Designing a minibinder against receptor-transporting protein 2-like

The target is receptor-transporting protein 2-like from Percomorphaceae, possibly a single domain of it: MAQARWSSIFGSKAAELPEEDTWNLEFDDTIVPKNPAAGWKEYIKKANGRFACTTCRRQWPSNKVMVIFHMKLEDGTGTVKVRRCRQSCNRCSEAAMVIPNIEDPTLNALMDTLIGKIRIKCYNEDQGEGHRRYFQDYEVHNPHEPSNCEGCRLGICNQNQNV

The starting minibinder, our first parent sequence, is: SLIEELLARLRQLMTEEEFQDLIYELESQGYPYSFDNIYVVIMDLYDRRGGLRNFDEVLLAIARLQDLYDDNDNDNDDDDDSSSSYYSQ

Predicted structure:
Amino acid sequence: MAQARWSSIFGSKAAELPEEDTWNLEFDDTIVPKNPAAGWKEYIKKANGRFACTTCRRQWPSNKVMVIFHMKLEDGTGTVKVRRCRQSCNRCSEAAMVIPNIEDPTLNALMDTLIGKIRIKCYNEDQGEGHRRYFQDYEVHNPHEPSNCEGCRLGICNQNQNV
Amino acid sequence: SLIEELLARLRQLMTEEEFQDLIYELESQGYPYSFDNIYVVIMDLYDRRGGLRNFDEVLLAIARLQDLYDDNDNDNDDDDDSSSSYYSQ
């Protein structure tokens, strides 16, 4: 089950965080991007992953798997809520929106990054200004149907775009 | 460049034939060398060949170097918006 996979990998990485705090990760498809509840911090990540159509069985890799994280540390209890944005097959007119599969190596890298964000946002650790970088002004164009992408409908498909 | 570092790492992880297939596919289709295009071609090669040598390490290398390139902290995570404007009652 995907939540057990994600929680296991997260729990392994969360051992780096202060020992007095307990951290849990759970999926929550009700969290709203760009509007976290009071006391919650947000991190949105564009990740690599794969989708499989439940209608025609087409599989497609995507570099626009949008993952929304909301996190809160309160009274020694840390909680991460995760929403994985769905996509639907662009060959089927009535295909259901499907949840992405993110392979374990990619998920491990994602969880390392998430731990870093928890340190910054929940523990107020300053990682220094040296991590800022110049970015190319243009994105690699990826022909993508916004209507087939939940992240695009939520307005978060390109995290580094000027909004 | 981080793309050059990725390609050097992939060449170490993949067989020479697999690596040559990656380069051939990127160039024959006119794809720019980018993390996004490399990932897509890698996944296509994996599917067509029924596997790739050190596939887990290949995926990890792509993800880690892409994270350095994207710098997700820079544009949207300055955190000035999360503490400003919202009243506490």

All structures and effects on binding described here are computed predictions, untested by experiment.

The first step makes Leu60Ile/Arg64Gly, and the modelled interface deteriorates sharply. In the binder's fourth helix, Leu60 rests on target Pro105, while Arg64 forms a salt bridge with target Asp112 but lies near the like charge of target Lys13. The variant has no reliable pose. Glycine and beta-branched isoleucine both suit helices less well than the residues they replace, which may contribute.

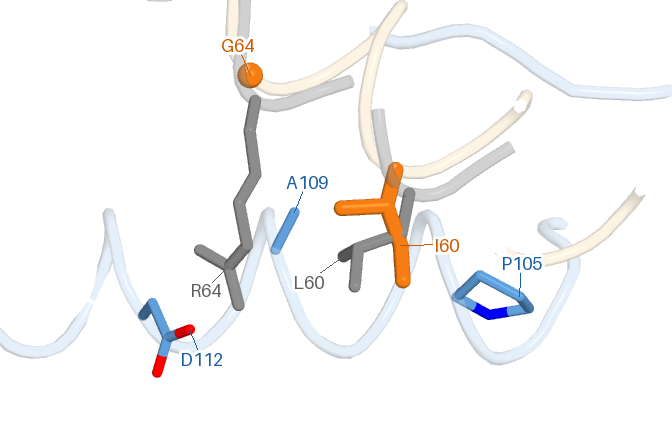
Leu60Ile/Arg64Gly near target Pro105, Ala109 and Asp112, with old side chains gray, new ones orange and target residues blue. The close-ups each come from a single predicted structure, whose polar contacts are dashed; some don't hold up in repeat predictions, and the text doesn't count them.

With Asp71Glu/Asn74Gly/Asn76Ser, the modelled interface is essentially unchanged. The pose shifts and Glu71 loses the packing that Asp71 had against target Arg133, while binder positions 74 and 76 have no lasting contact before or after. That packing seems dispensable. The parent sequence stays, as it does whenever a step brings no improvement.

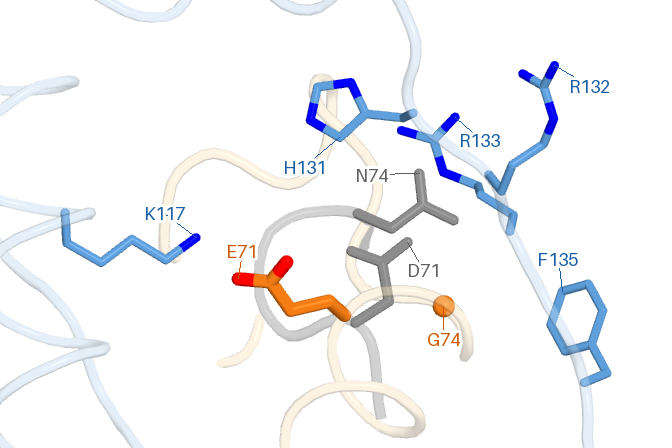
Asp71Glu/Asn74Gly with target Lys117, His131, Arg132, Arg133 and Phe135.

Leu59Thr/Leu68Glu causes a large deterioration in the modelled interface. Both leucines belong to the fourth helix: Leu59 lies against target Glu103 and Pro105, and the backbone of Leu68 hydrogen-bonds to target Arg133. No dependable pose remains. Losing nonpolar surface could disturb either the contact or the binder's own fold.

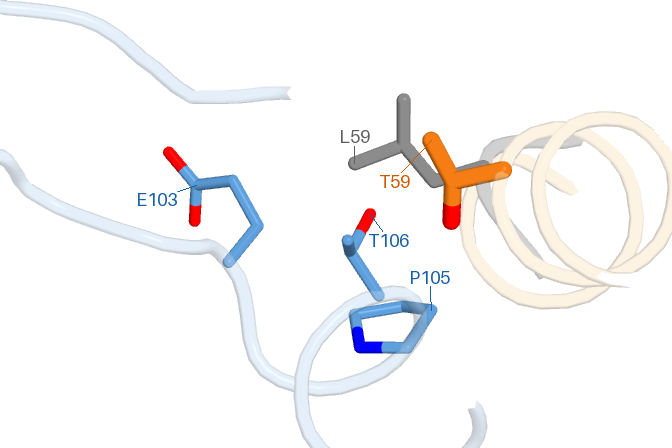
Leu59Thr with target Glu103, Pro105 and Thr106.

Next comes Asp67Asn/Asp75Glu, and the modelled interface improves. Asp67, in the fourth helix, has a salt bridge to target Lys45 and a hydrogen bond to target Thr113. Asn67 hydrogen-bonds to both and to the backbone of target Ala109, since an amide can donate as well as accept. Loop position 75 stays free, and the shifted pose loses contacts at binder Val40 and Arg64. The amide is a plausible cause, though not tested alone. Both edits enter the parent sequence.

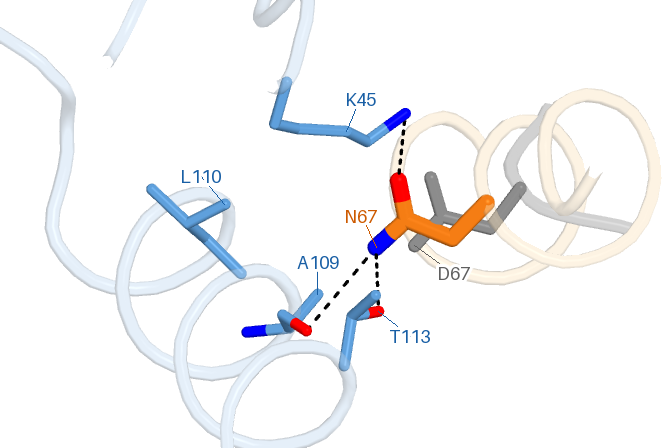
Asp67Asn with target Lys45, Ala109, Leu110 and Thr113.

After Val40Asn/Asn67Lys/Asp73Leu, the modelled interface deteriorates severely. In the parent sequence, Val40 in the third helix only grazes target Pro61 and Asn63, and Asp73 is free. The variant cannot be placed with confidence. Lys67 is a suspect, because it would replace a hydrogen-bonding amide with a long, positive side chain beside target Lys45.

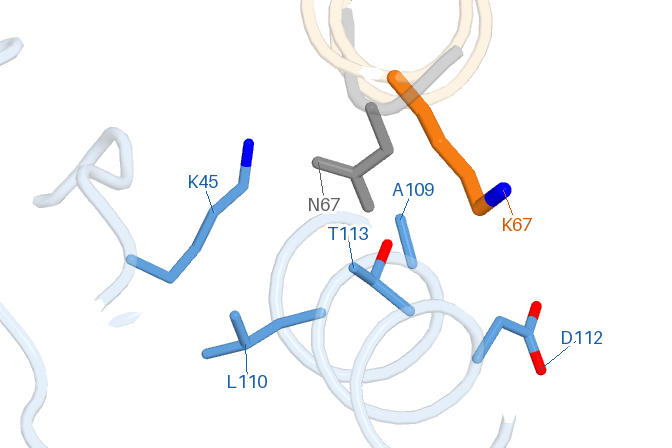
Asn67Lys with target Lys45, Ala109, Leu110, Asp112 and Thr113.

The step Leu60Tyr/Gln66Met/Glu75Arg makes the modelled interface deteriorate. Tyr60 extends from target Pro105 to Ala109, Arg75 brushes the target, and binder Asn72 meets target Arg132. However, Met66 merely packs against target Asn48, where Gln66 made a hydrogen bond. The added contact may not repay that polar loss.

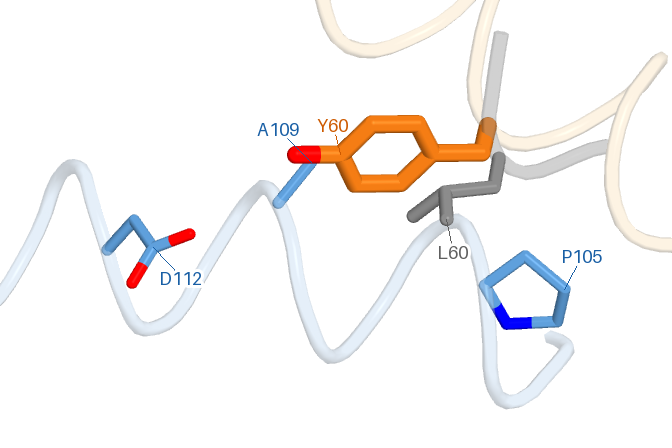
Leu60Tyr with target Pro105, Ala109 and Asp112.

Arg64Ser/Asp71Glu leaves the modelled interface about level. In this parent sequence, Arg64 only skims target Ala109 and Asp112, and Ser64 still skims Ala109. Binder position 71 trades a faint contact with target Lys117 for one with Thr113. Both positions appear peripheral here.

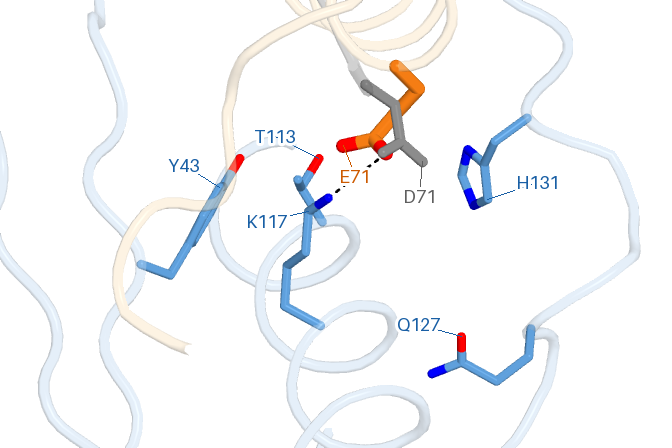
Asp71Glu with target Tyr43, Thr113, Lys117, Gln127 and His131.

The modelled interface deteriorates with Asn67Asp/Asp73Tyr/Asp80Arg. Asp67 recovers its salt bridge with target Lys45 but loses the bond to the backbone of target Ala109, and binder Arg64 again pairs with target Asp112. Tyr73 hardly reaches target Tyr138, and Arg80 is free. This supports a preference for the amide at 67 without proving it: more salt bridges need not mean stronger predicted binding.

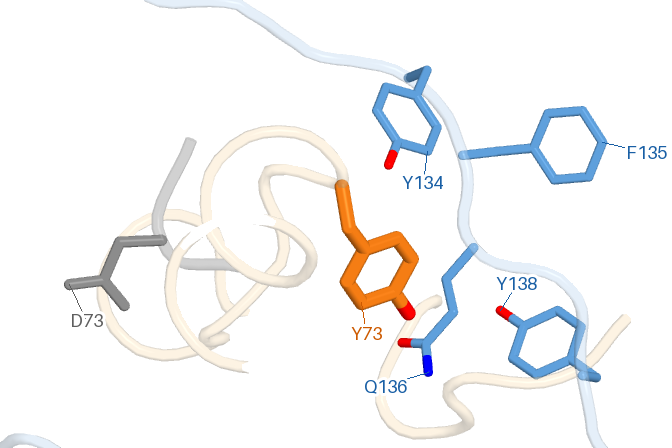
Asp73Tyr with target Tyr134, Phe135, Gln136 and Tyr138, the old binder laid onto the new pose.

For Asp47Gln/Asn67His/Asp70Asn, the deterioration of the modelled interface is large. Binder Asp47, in the third helix, pairs with target Arg50, and Asp70, in the fourth, with target Lys45. The edits neutralize both and put a bulkier ring in place of Asn67. No credible pose emerges, and any of these changes could be responsible.

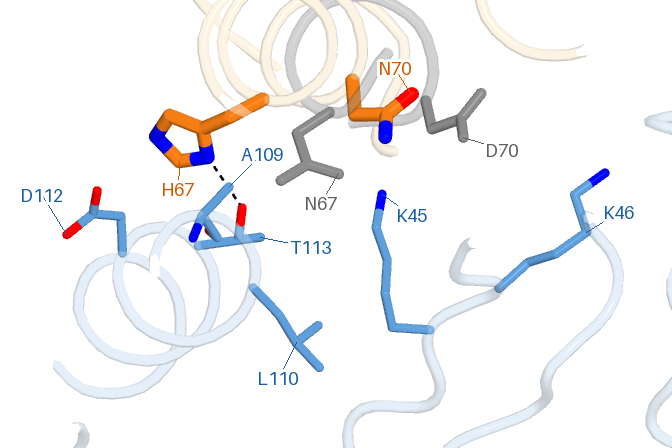
Asn67His/Asp70Asn with target Lys45, Lys46, Ala109, Leu110, Asp112 and Thr113.

Under Asp56Glu/Leu59Ile, the modelled interface deteriorates. Both fourth-helix positions still touch target Pro105, but Ile59 no longer reaches target Glu103, which gains a hydrogen bond from binder Tyr39 as the pose moves. These contacts do not clearly explain the decline.

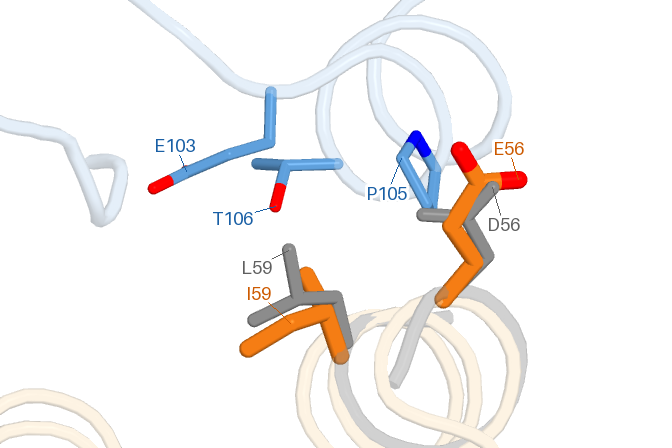
Asp56Glu/Leu59Ile with target Glu103, Pro105 and Thr106.

Asp56Gly/Gln66Asn follows, and the modelled interface deteriorates greatly. Gly56 has little contact with target Pro105, and Asn66, one carbon shorter than glutamine, loses the hydrogen bond to target Asn48. Gains at binder Pro32 and Tyr39 do not compensate. An amide probably helps only if it can reach its partner.

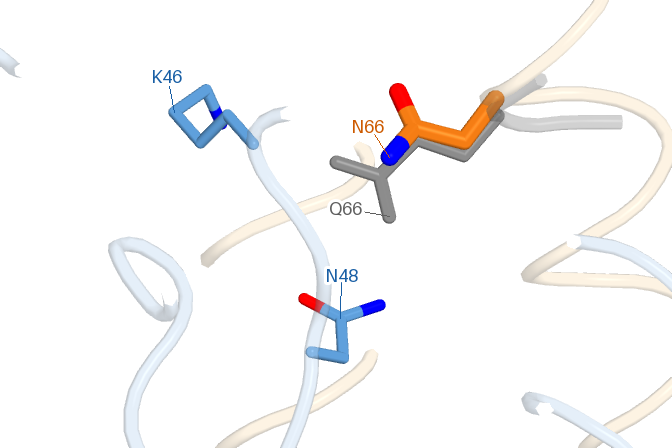
Gln66Asn with target Lys46 and Asn48.

With Met43Ile/Leu60Phe, the modelled interface deteriorates. Ile43, in the third helix, keeps methionine's contacts with target Arg50 and Pro61, while Phe60 spreads from target Pro105 to Asn108 and Ala109. No lost contact accounts for the result. As with Tyr60, a ring touches more of the target without evident benefit.

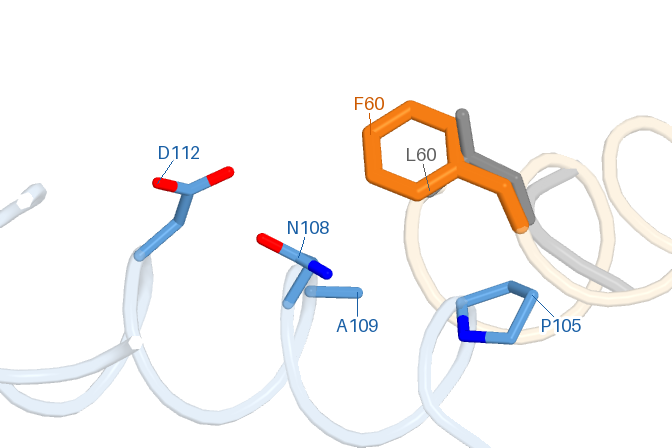
Leu60Phe with target Pro105, Asn108, Ala109 and Asp112.

Met43Asp/Tyr69Trp/Asn76Met brings a steep deterioration of the modelled interface. Asp43 forms a salt bridge with target Arg50 and still meets target Pro61, Trp69 loosens tyrosine's packing on target Phe135, and Met76 is free. Partly burying a carboxylate where methionine sat may cost more than the bridge returns.

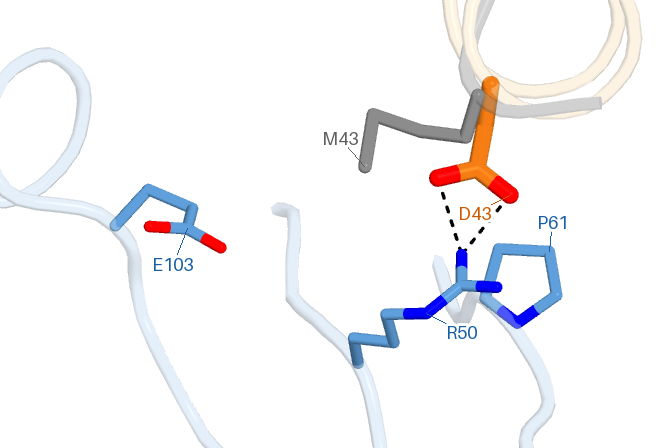
Met43Asp with target Arg50, Pro61 and Glu103.

With Asp56Tyr/Asp70Glu/Asp73His, all in the fourth helix, the modelled interface improves. Tyr56 covers target Asp104 as well as Pro105, and aromatic rings generally pack well against proline. The longer Glu70 bridges to target Lys46 as well as Lys45, while His73 just brushes target Asp137. In the shifted pose, binder Tyr39 gains contacts with target Gly49 and Glu103, and binder Val40 returns to target Pro61. The credit cannot be divided, and all three edits join the parent sequence.

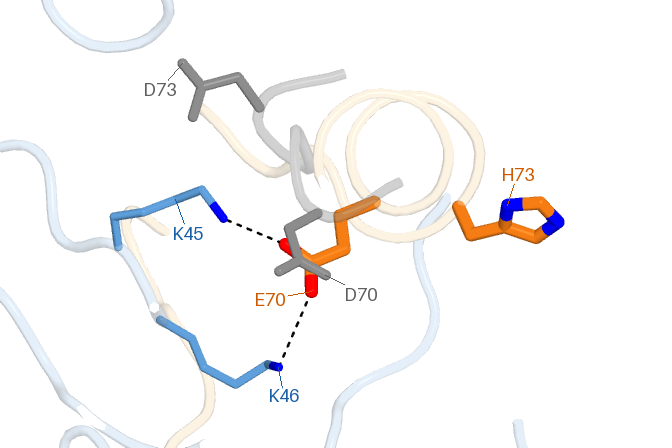
Asp70Glu/Asp73His with target Lys45 and Lys46, the old binder laid onto the new pose.

Asp77Glu/Asp80Ser makes no real difference to the modelled interface. Both positions lie in the binder's tail. Glu77 gains a salt bridge with target Lys117, while position 80 stays free. An exposed ion pair on a flexible segment is probably worth little.

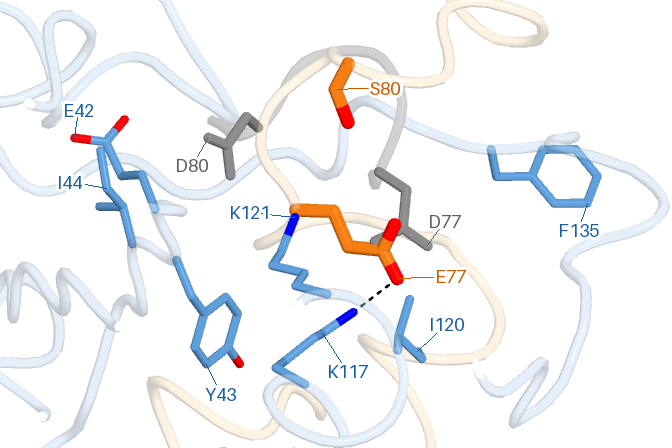
Asp77Glu/Asp80Ser with target Glu42, Tyr43, Ile44, Lys117, Ile120, Lys121 and Phe135.

The modelled interface holds steady after Leu59Ile/Gln89Met. Ile59 keeps target Pro105 and loses Glu103, and terminal position 89 stays free. Binder Ala63 leaves target Thr106, while binder His73 and Asn74 meet target Arg133. Isoleucine is thus tolerated in this setting, so its earlier decline may reflect the accompanying Asp56Glu or the different parent sequence.

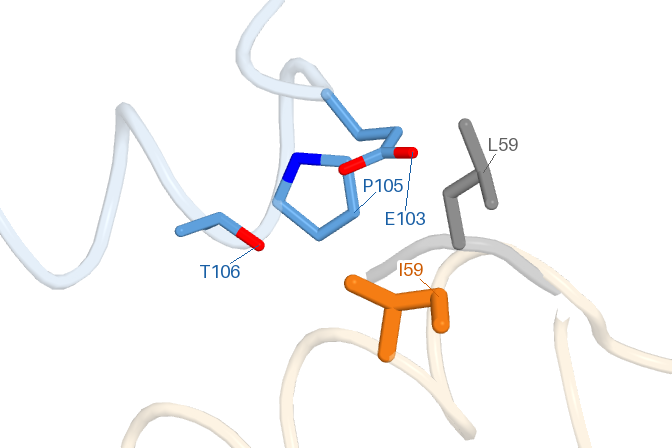
Leu59Ile with target Glu103, Pro105 and Thr106.

Asp47Arg/Leu59Phe/Gln89Asn makes the modelled interface deteriorate drastically. No trustworthy pose is found. Arg47 would turn the salt bridge with target Arg50 into a repulsion, and Phe59 may crowd target Glu103 and Pro105. Position 89 has no contact to lose.

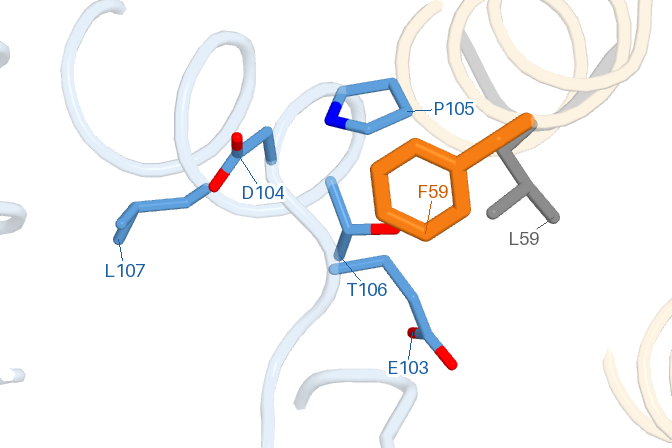
Leu59Phe with target Glu103, Asp104, Pro105, Thr106 and Leu107, the variant laid onto the earlier design's pose.

The best design carries Asp56Tyr/Asp67Asn/Asp70Glu/Asp73His/Asp75Glu, and its confidently modelled interface is far better than that of the start: SLIEELLARLRQLMTEEEFQDLIYELESQGYPYSFDNIYVVIMDLYDRRGGLRNFYEVLLAIARLQNLYEDNHNENDDDDDSSSSYYSQ

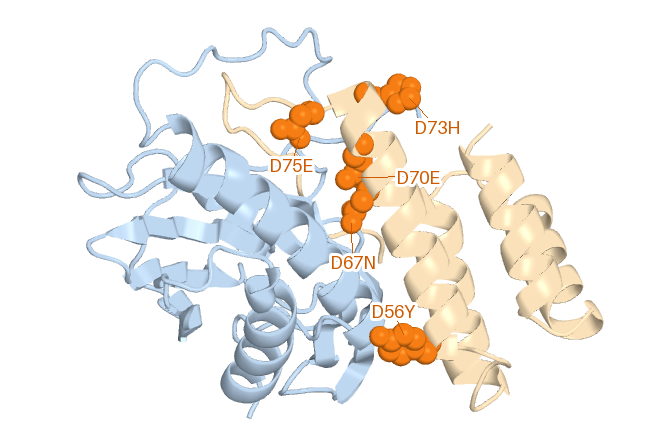
The final complex, with the target pale blue, the binder pale orange and side chains that differ from the start as orange spheres.

The predictions favor a binder whose third and fourth helices carry the interface, with acids facing the target's basic strand residues. Binder Asp36 pairs with target Lys46, Asp47 with Arg50, and Glu70 with Lys45 and Lys46. They also favor amides of the right length: binder Gln66 for target Asn48, and Asn67, which in the best design retains only its bond to target Lys45.

The favored packing centers on the target's prolines. Binder Tyr39, Val40 and Met43 cover Pro61, with Tyr39 also hydrogen-bonding to target Glu103 and the backbone of Gly49. Binder Tyr56, Leu59 and Leu60 cover Pro105, and the small Ala63 sits against target Thr106.

Although the edits always come in groups, the predictions argue against losing the acid at binder position 47, placing charge at 43, using lysine or histidine at 67, or replacing Gln66. They also disfavor rings at 59 or 60, threonine at 59, and glycine at 56 or 64. Extra contacts from the binder's tail bring no evident predicted gain.